# Tuning a minibinder against an archaeal DUF1284 protein

The target is a DUF1284 domain-containing protein from Archaea: MKAKLRGHHLICLNFFRGEGYSEEFIKNIYSVVAKEEVEIVEGPDEVCARCPYLKDNKCSSGEYTDEKILFQDKEALRLLCFKPGRVVDWELISARLPQLLEKWKVQFCMDCGYRKVCFGQM

The starting minibinder is: QRQRQRRRMEELMAEIYEILGMPPETARELAREILRGVRDAGFADLIEEYVERIRAYLEEQRDSFLSNFRANRLLRKLLRELRRYAQQQ

Structure prediction before any mutation:
Amino acid sequence: MKAKLRGHHLICLNFFRGEGYSEEFIKNIYSVVAKEEVEIVEGPDEVCARCPYLKDNKCSSGEYTDEKILFQDKEALRLLCFKPGRVVDWELISARLPQLLEKWKVQFCMDCGYRKVCFGQM
Amino acid sequence: QRQRQRRRMEELMAEIYEILGMPPETARELAREILRGVRDAGFADLIEEYVERIRAYLEEQRDSFLSNFRANRLLRKLLRELRRYAQQQ
């Protein structure tokens, strides 16, 4: 049994805390990360299915366009050295995160709307 | 006896989800789902060990980003162990 996840979710879900999200979204995230393997997909995935910003099969939020999020996905896969369609387990993802994490934080996390969730309450 | 230990496992599993931020009722529901295939109540001590380790990481105040990473990795490790046991039952 495997989850289908887009590029940036392979990185960001490793830092998820449930604070500040709806009950339905939190439950979905933990159901997704409870699966042992991940199939890497392009575009909206199982997490997006519960996201209020998914419109017309495109992800958009106030500060993020679908194009910007797709670029994040592409960069996540480049840094992780994965390609769409590959099946990986979470431990492989976890093993590769330490060496890419500083670049990811600088490039995407500093201005991310979910920063306080990943870094905890300030 | 067996029912009492089952409840303890569920409470401990739900505690992990609660300290990760899940609302209490949702945490209990998910804990029951995760433990559905686990018939032996002998895993309560294992789950309690993971509660302690996860709580310790999340109570660190230096780098909550790293703390979140380690806590989530421990959760996945626990889930893998429980899943493996359930398949052997």

Binder helix 4 lies across target residues Asn14 to Arg17 and the helix bearing Glu91 and Ser94. Binder helices 1 and 2 meet the target around Tyr30. All structures and binding effects here are computed and would need experiments to confirm them.

## The edges and helix 4

Does E29S reduce affinity for the target? No, predicted affinity holds steady. In binder helix 2, serine trades a salt bridge with target Lys27 for hydrogen bonds to Lys27 and Glu23, apparently an even exchange. Glu29 stays.

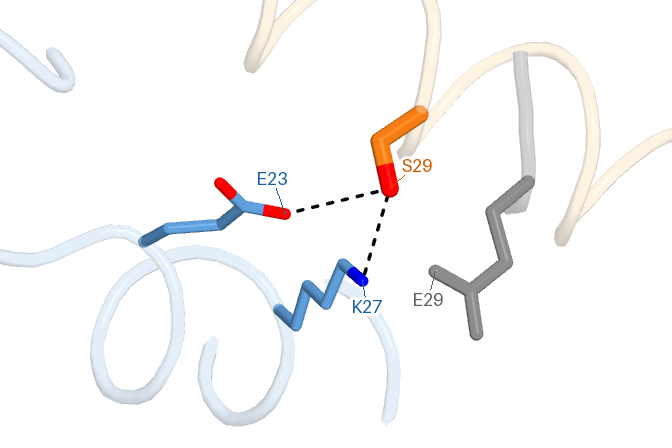
E29S beside target Glu23 and Lys27, with the old side chain gray, the new one orange and target residues blue. In every panel, a dashed line is a polar contact in that particular model; some don't hold up in repeat predictions, and the text doesn't count them.

After F65I, does binding go down? No, it is expected to stay level. In the loop before helix 4, the smaller isoleucine still touches target Phe15, Lys105 and Phe119, but not Leu101 or Cys109. The ring seems dispensable, though the edit is not kept.

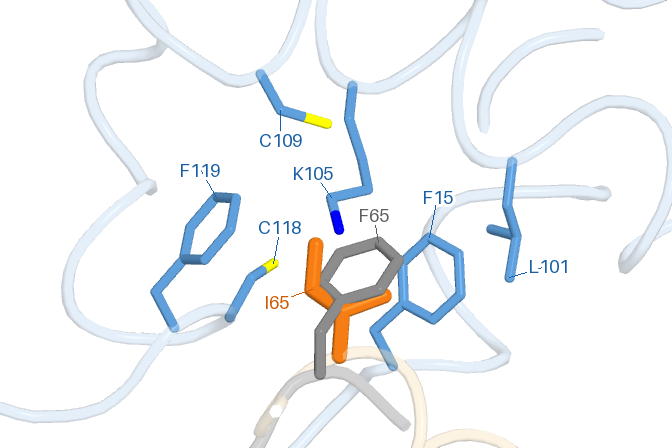
F65I near target Phe15, Lys105 and Phe119.

How does F69Y+N72S alter the interaction? It is predicted to diminish greatly, and no reliable pose emerges. Binder Phe69 normally nestles against target Asn14, Phe15, Ser94 and Leu97, while Asn72 hydrogen-bonds to the backbone of Asn14 and Phe16. An added hydroxyl or a shortened reach could spoil this fit. Neither edit is kept.

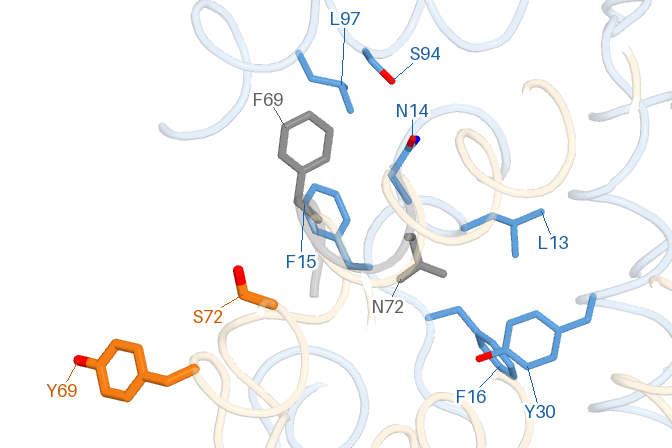
F69Y+N72S overlaid on the earlier pose, near target Asn14, Phe15 and Leu97.

What's the verdict on L58Q+R76S? Favourable: predicted binding improves, and this mutant becomes the working design. In helix 3, Leu58 only grazes target Arg17, and glutamine finds no lasting contact. Ser76 touches target Val33 but gives up arginine's contacts with Asn14, Ser94 and Trp90. Binder Asp63 gains a salt bridge to target Lys105, yet the contacts do not clearly explain the gain.

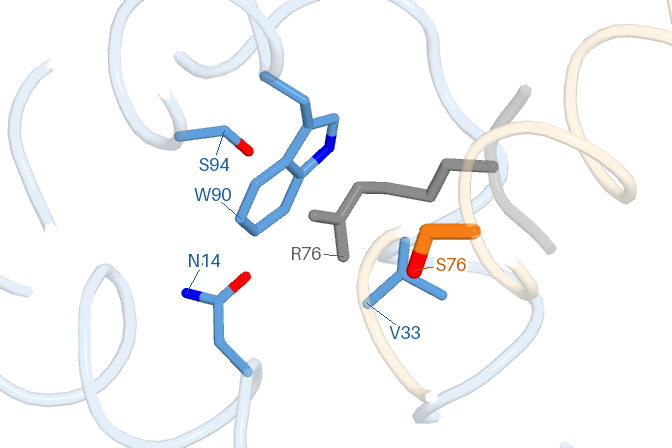
R76S among target Asn14, Val33, Trp90 and Ser94.

How would you describe the impact of F65M+L79F? Strongly negative, by prediction, so both are dropped. Met65 keeps much of the loop's packing, and Phe79 meets target Tyr30 and Ala34 just as leucine does. The larger ring may crowd helix 4, but the contacts leave the cause unclear.

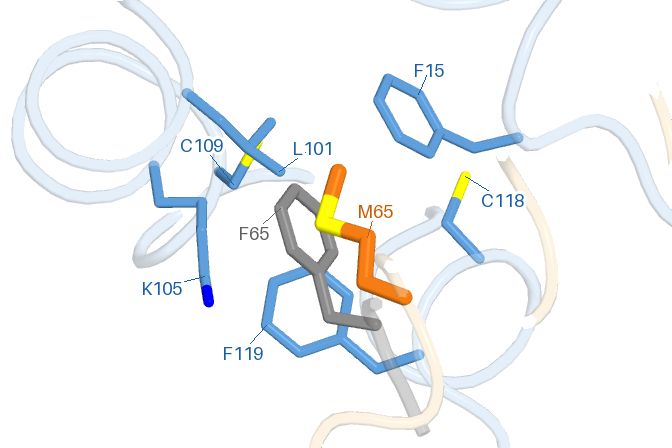
F65M near target Phe15, Leu101, Lys105 and Phe119.

## The Tyr30 patch and the central contacts

If the binder carried M22V+S76R, would binding get stronger? Yes, it is predicted to, and this becomes the working design. Val22, in the loop after helix 1, keeps methionine's packing against target Ile26 and Tyr30 but leaves Gly18. The restored Arg76 again hydrogen-bonds to target Asn14 and Ser94 and rests against Trp90. Either edit could be responsible.

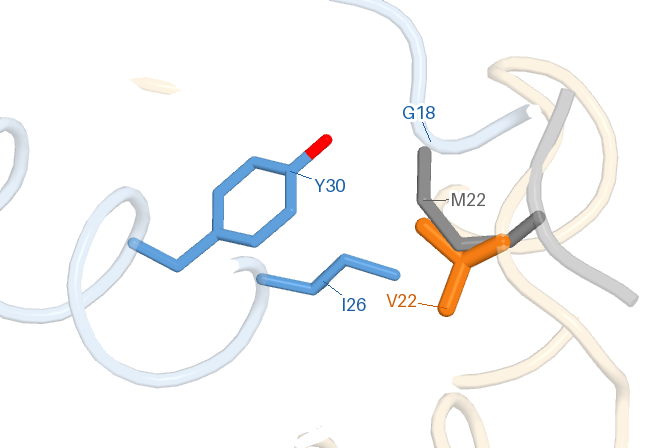
M22V beside target Gly18, Ile26 and Tyr30.

Does V22F+R76E reduce affinity? Yes, predicted affinity falls sharply, with no dependable pose, and the pair is dropped. Phenylalanine may be too bulky for valine's place against target Ile26 and Tyr30. Glutamate cannot donate arginine's hydrogen bonds and might repel target Glu91.

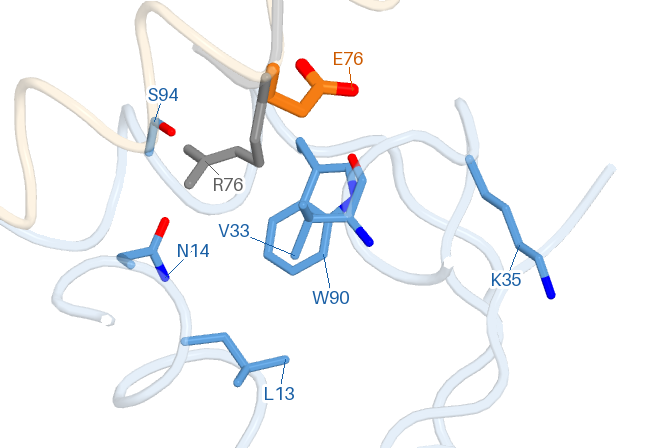
R76E overlaid on the earlier pose, near target Asn14, Trp90 and Ser94.

After N68Y+N72D, does binding go down? Yes, steeply in the model, so both asparagines stay. Tyr68 holds target Arg17 but loses Phe15 and the bond to the Cys118 backbone. Asp72 only brushes target Asn14 and no longer bonds to Phe16. Small amides, which both donate and accept hydrogen bonds, probably suit this exposed backbone better.

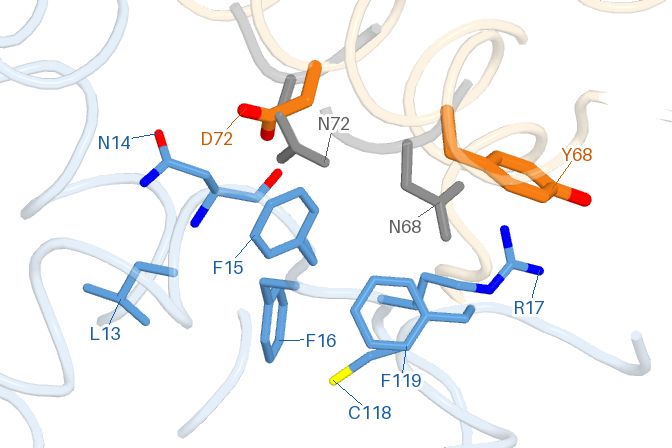
N68Y+N72D near target Asn14, Phe16, Arg17 and Cys118.

How does I19V+V22H alter the interaction? It is predicted to diminish, and the mutant is set aside. Val19, in helix 1, retains the backbone hydrogen bond to target Arg17, and His22 even adds a bond to Tyr30. However, binder Gly21 loses its backbone bond to target Glu19, and binder Thr26 leaves Glu23 and Ile26. The larger histidine may displace its neighbours.

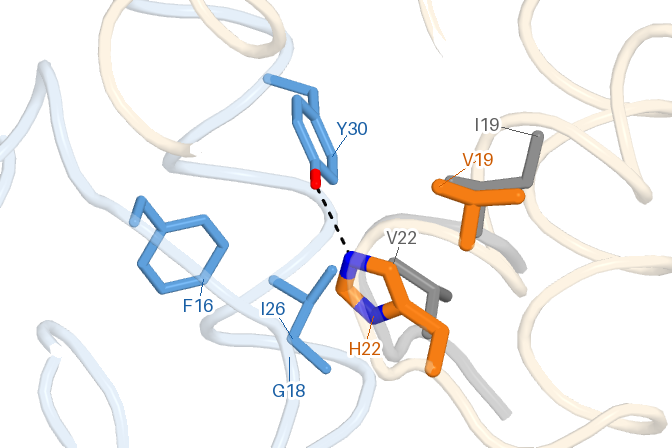
I19V+V22H near target Gly18, Ile26 and Tyr30.

What's the verdict on F69D+R76E? Very unfavourable, with much weaker predicted binding, so neither is kept. Of their former target partners, Asp69 retains only Phe15 and Glu76 only Trp90. Putting acids against a largely nonpolar patch, close to target Glu91, is probably costly.

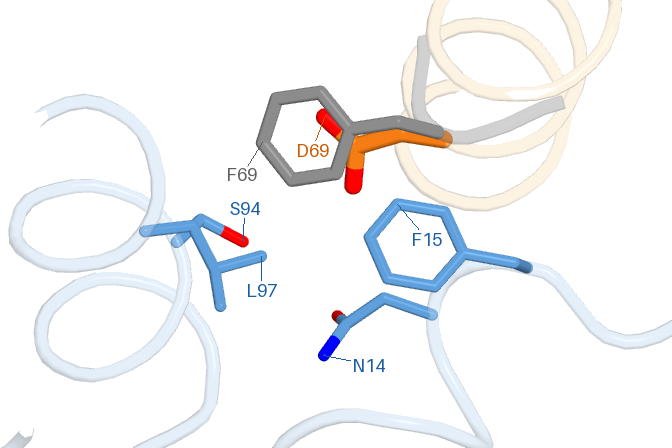
F69D among target Asn14, Phe15, Ser94 and Leu97.

## Helix 1, helix 3 and the rim

How would you describe the impact of Y17L+R73K? Negligible, the model suggests, and the working design stands. Binder Leu17 takes over tyrosine's packing against target Tyr30. Lys73 loses arginine's salt bridge to target Glu91 and its contact with Ser94, while binder Glu33 picks up a bridge to target Lys27.

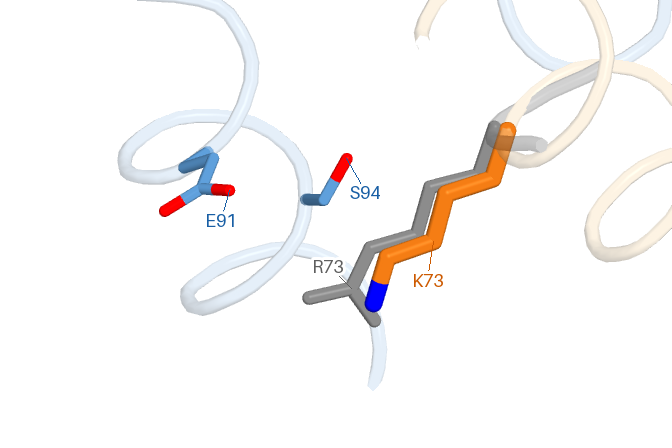
R73K beside target Glu91 and Ser94.

If the binder carried L20A+R73A, would binding get stronger? No, it is expected to stay about the same, so neither is adopted. Position 20 bonds to target Gly18 through its backbone, which alanine preserves. Ala73 lets go of target Glu91, again suggesting that this bridge is optional.

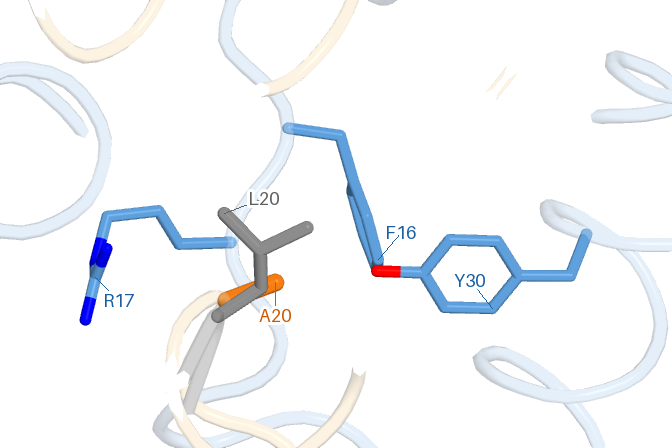
L20A near target Phe16, Arg17 and Tyr30.

Does Q58D+F65A reduce affinity? No, computed affinity seems steady, and the working design is unchanged. By now Gln58 hydrogen-bonds to target Arg17, a contact aspartate does not maintain. Ala65 touches only target Phe15 and Phe119, so bulk at this loop position appears to offer little.

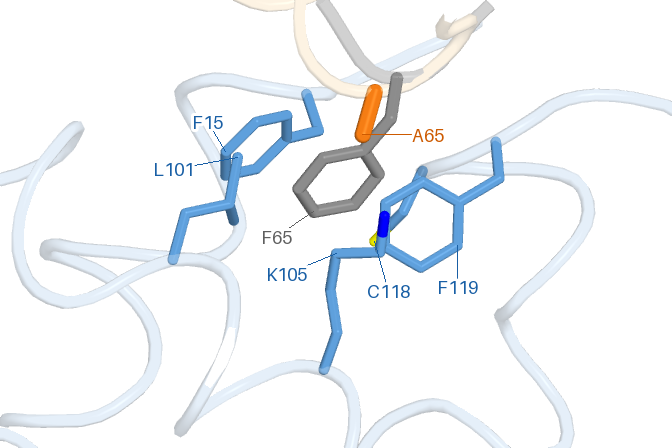
F65A near target Phe15, Leu101, Lys105 and Phe119.

After L30I+Q58R, does binding go down? No, it stays level in the prediction, and the pair is not kept. Binder Ile30 sits against target Lys27 and Tyr30 much as its isomer leucine does. Arg58 gives up the bond to target Arg17, seemingly at little cost.

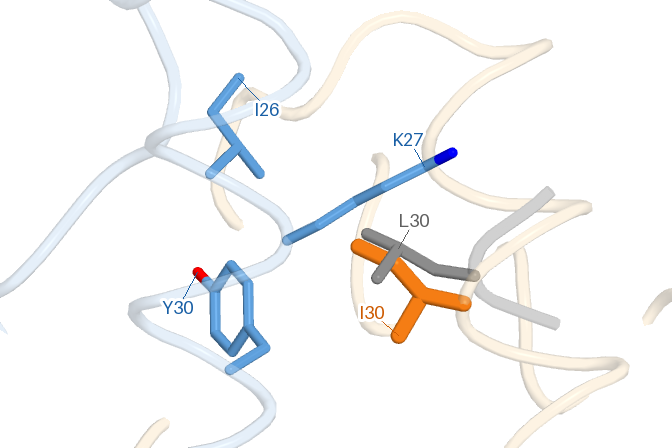
L30I beside target Ile26, Lys27 and Tyr30.

How does Q58S+N72T alter the interaction? The predicted interaction is essentially unaltered, so the working design remains. Ser58 also loses target Arg17. Thr72 hydrogen-bonds to the backbone of target Asn14 instead of Phe16 and still packs against Asn14, so another compact polar residue can apparently serve here.

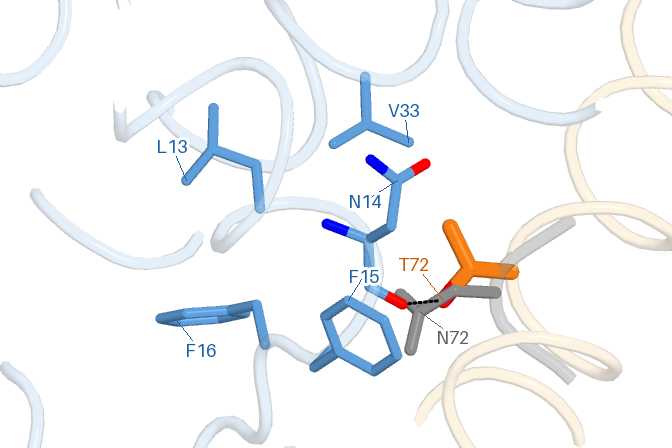
N72T near target Asn14, Phe15 and Phe16.

## Charged contacts, the 65 loop and the target backbone

What's the verdict on E29D? Neutral: modelled binding is about the same, and Glu29 stays. The shorter acid keeps both the salt bridge to target Lys27 and the like-charged neighbour Glu23, leaving the balance much as before.

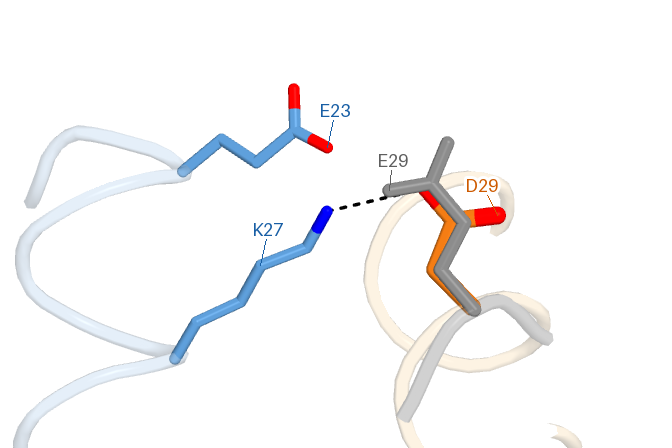
E29D beside target Glu23 and Lys27.

How would you describe the impact of R80K? Most likely negligible, going by the prediction, and it is not adopted. On helix 4, lysine loses the salt bridge to target Glu91 and only skims Glu36. Solvent exposure may make such ion pairs worth little.

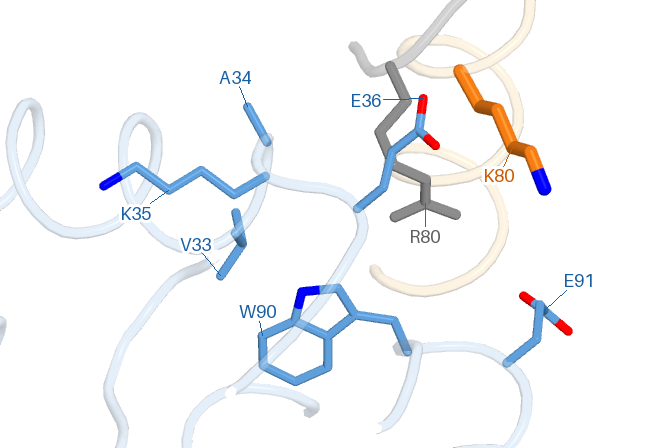
R80K near target Glu36, Trp90 and Glu91.

If the binder carried F65N, would binding get stronger? Yes, predicted binding strengthens, giving a new working design. Asparagine abandons the ring's hydrophobic partners and hydrogen-bonds to target Lys105. Binder Asn68 loses its bond to target Arg17 but gains one to the Val117 backbone, and Phe69 reaches target Pro98. Since isoleucine and alanine bring no gain at 65, the polar group probably matters more than the smaller size.

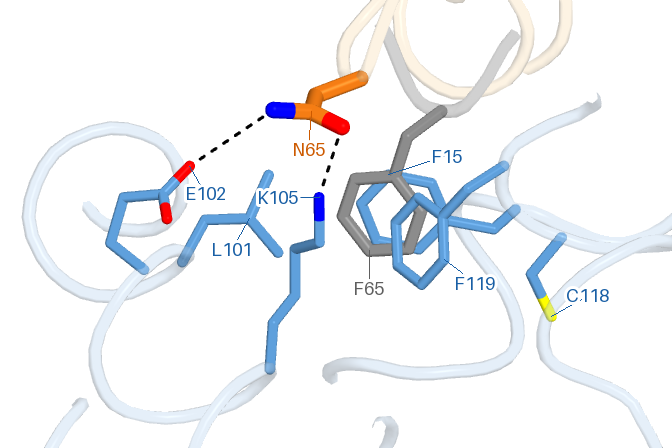
F65N near target Phe15, Lys105 and Phe119.

Does I19L+N72Q reduce affinity? Yes, predicted affinity drops a long way, and the pair is rejected. The longer Gln72 bonds to the backbone of target Leu13 and Asn14 instead of Asn14 and Phe16. Leu19 loses target Arg17, and binder Leu20 loses its bond to Gly18. Either edit might shift the binder out of register.

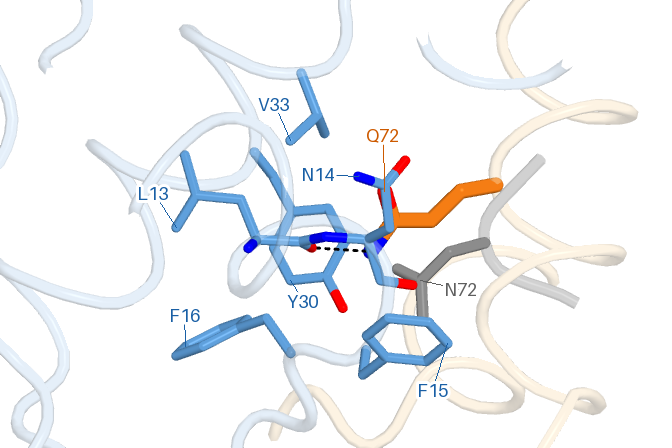
N72Q near target Leu13, Asn14, Phe16 and Val33.

## What the target wants

The best design carries M22V+L58Q+F65N and is predicted to bind far better than the start, with a confidently modelled interface: QRQRQRRRMEELMAEIYEILGVPPETARELAREILRGVRDAGFADLIEEYVERIRAYQEEQRDSNLSNFRANRLLRKLLRELRRYAQQQ

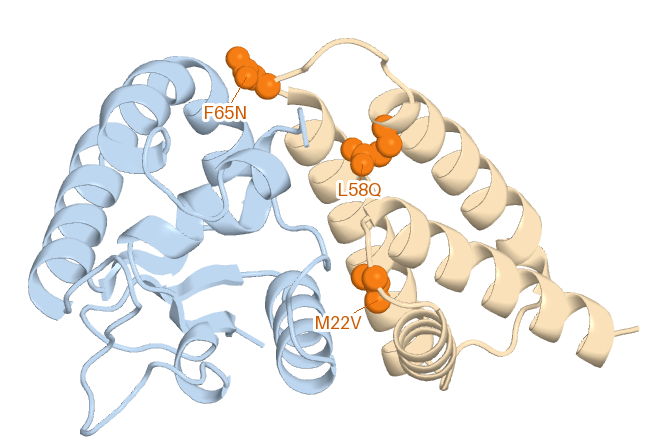
The final complex, with the target pale blue, the binder pale orange and the changed side chains as orange spheres.

The predictions favour a binder anchored by helix 4. Phe69 fills the patch around target Phe15 and Leu97, flanked by compact polar residues that reach the target's backbone: asparagine at 68, and asparagine or threonine at 72. Arg76 links target Asn14, Ser94 and Trp90, although serine appears there in one improved mutant. Just before the helix, Asn65 supplies a hydrogen bond to target Lys105.

Around target Tyr30, the models favour nonpolar side chains: valine at binder position 22, supported by positions 17, 30, 75 and 79. Positions 20, 29, 58, 73 and 80 tolerate the alternatives tried once the design has its surrounding contacts.

The predictions argue against glutamate at 76, tyrosine or aspartate at 69, rings at 22, 68 or 79, and serine, aspartate or glutamine at 72. Replacing Ile19 also looks risky. Each of these warnings comes from paired edits, so no single substitution can take the blame with certainty.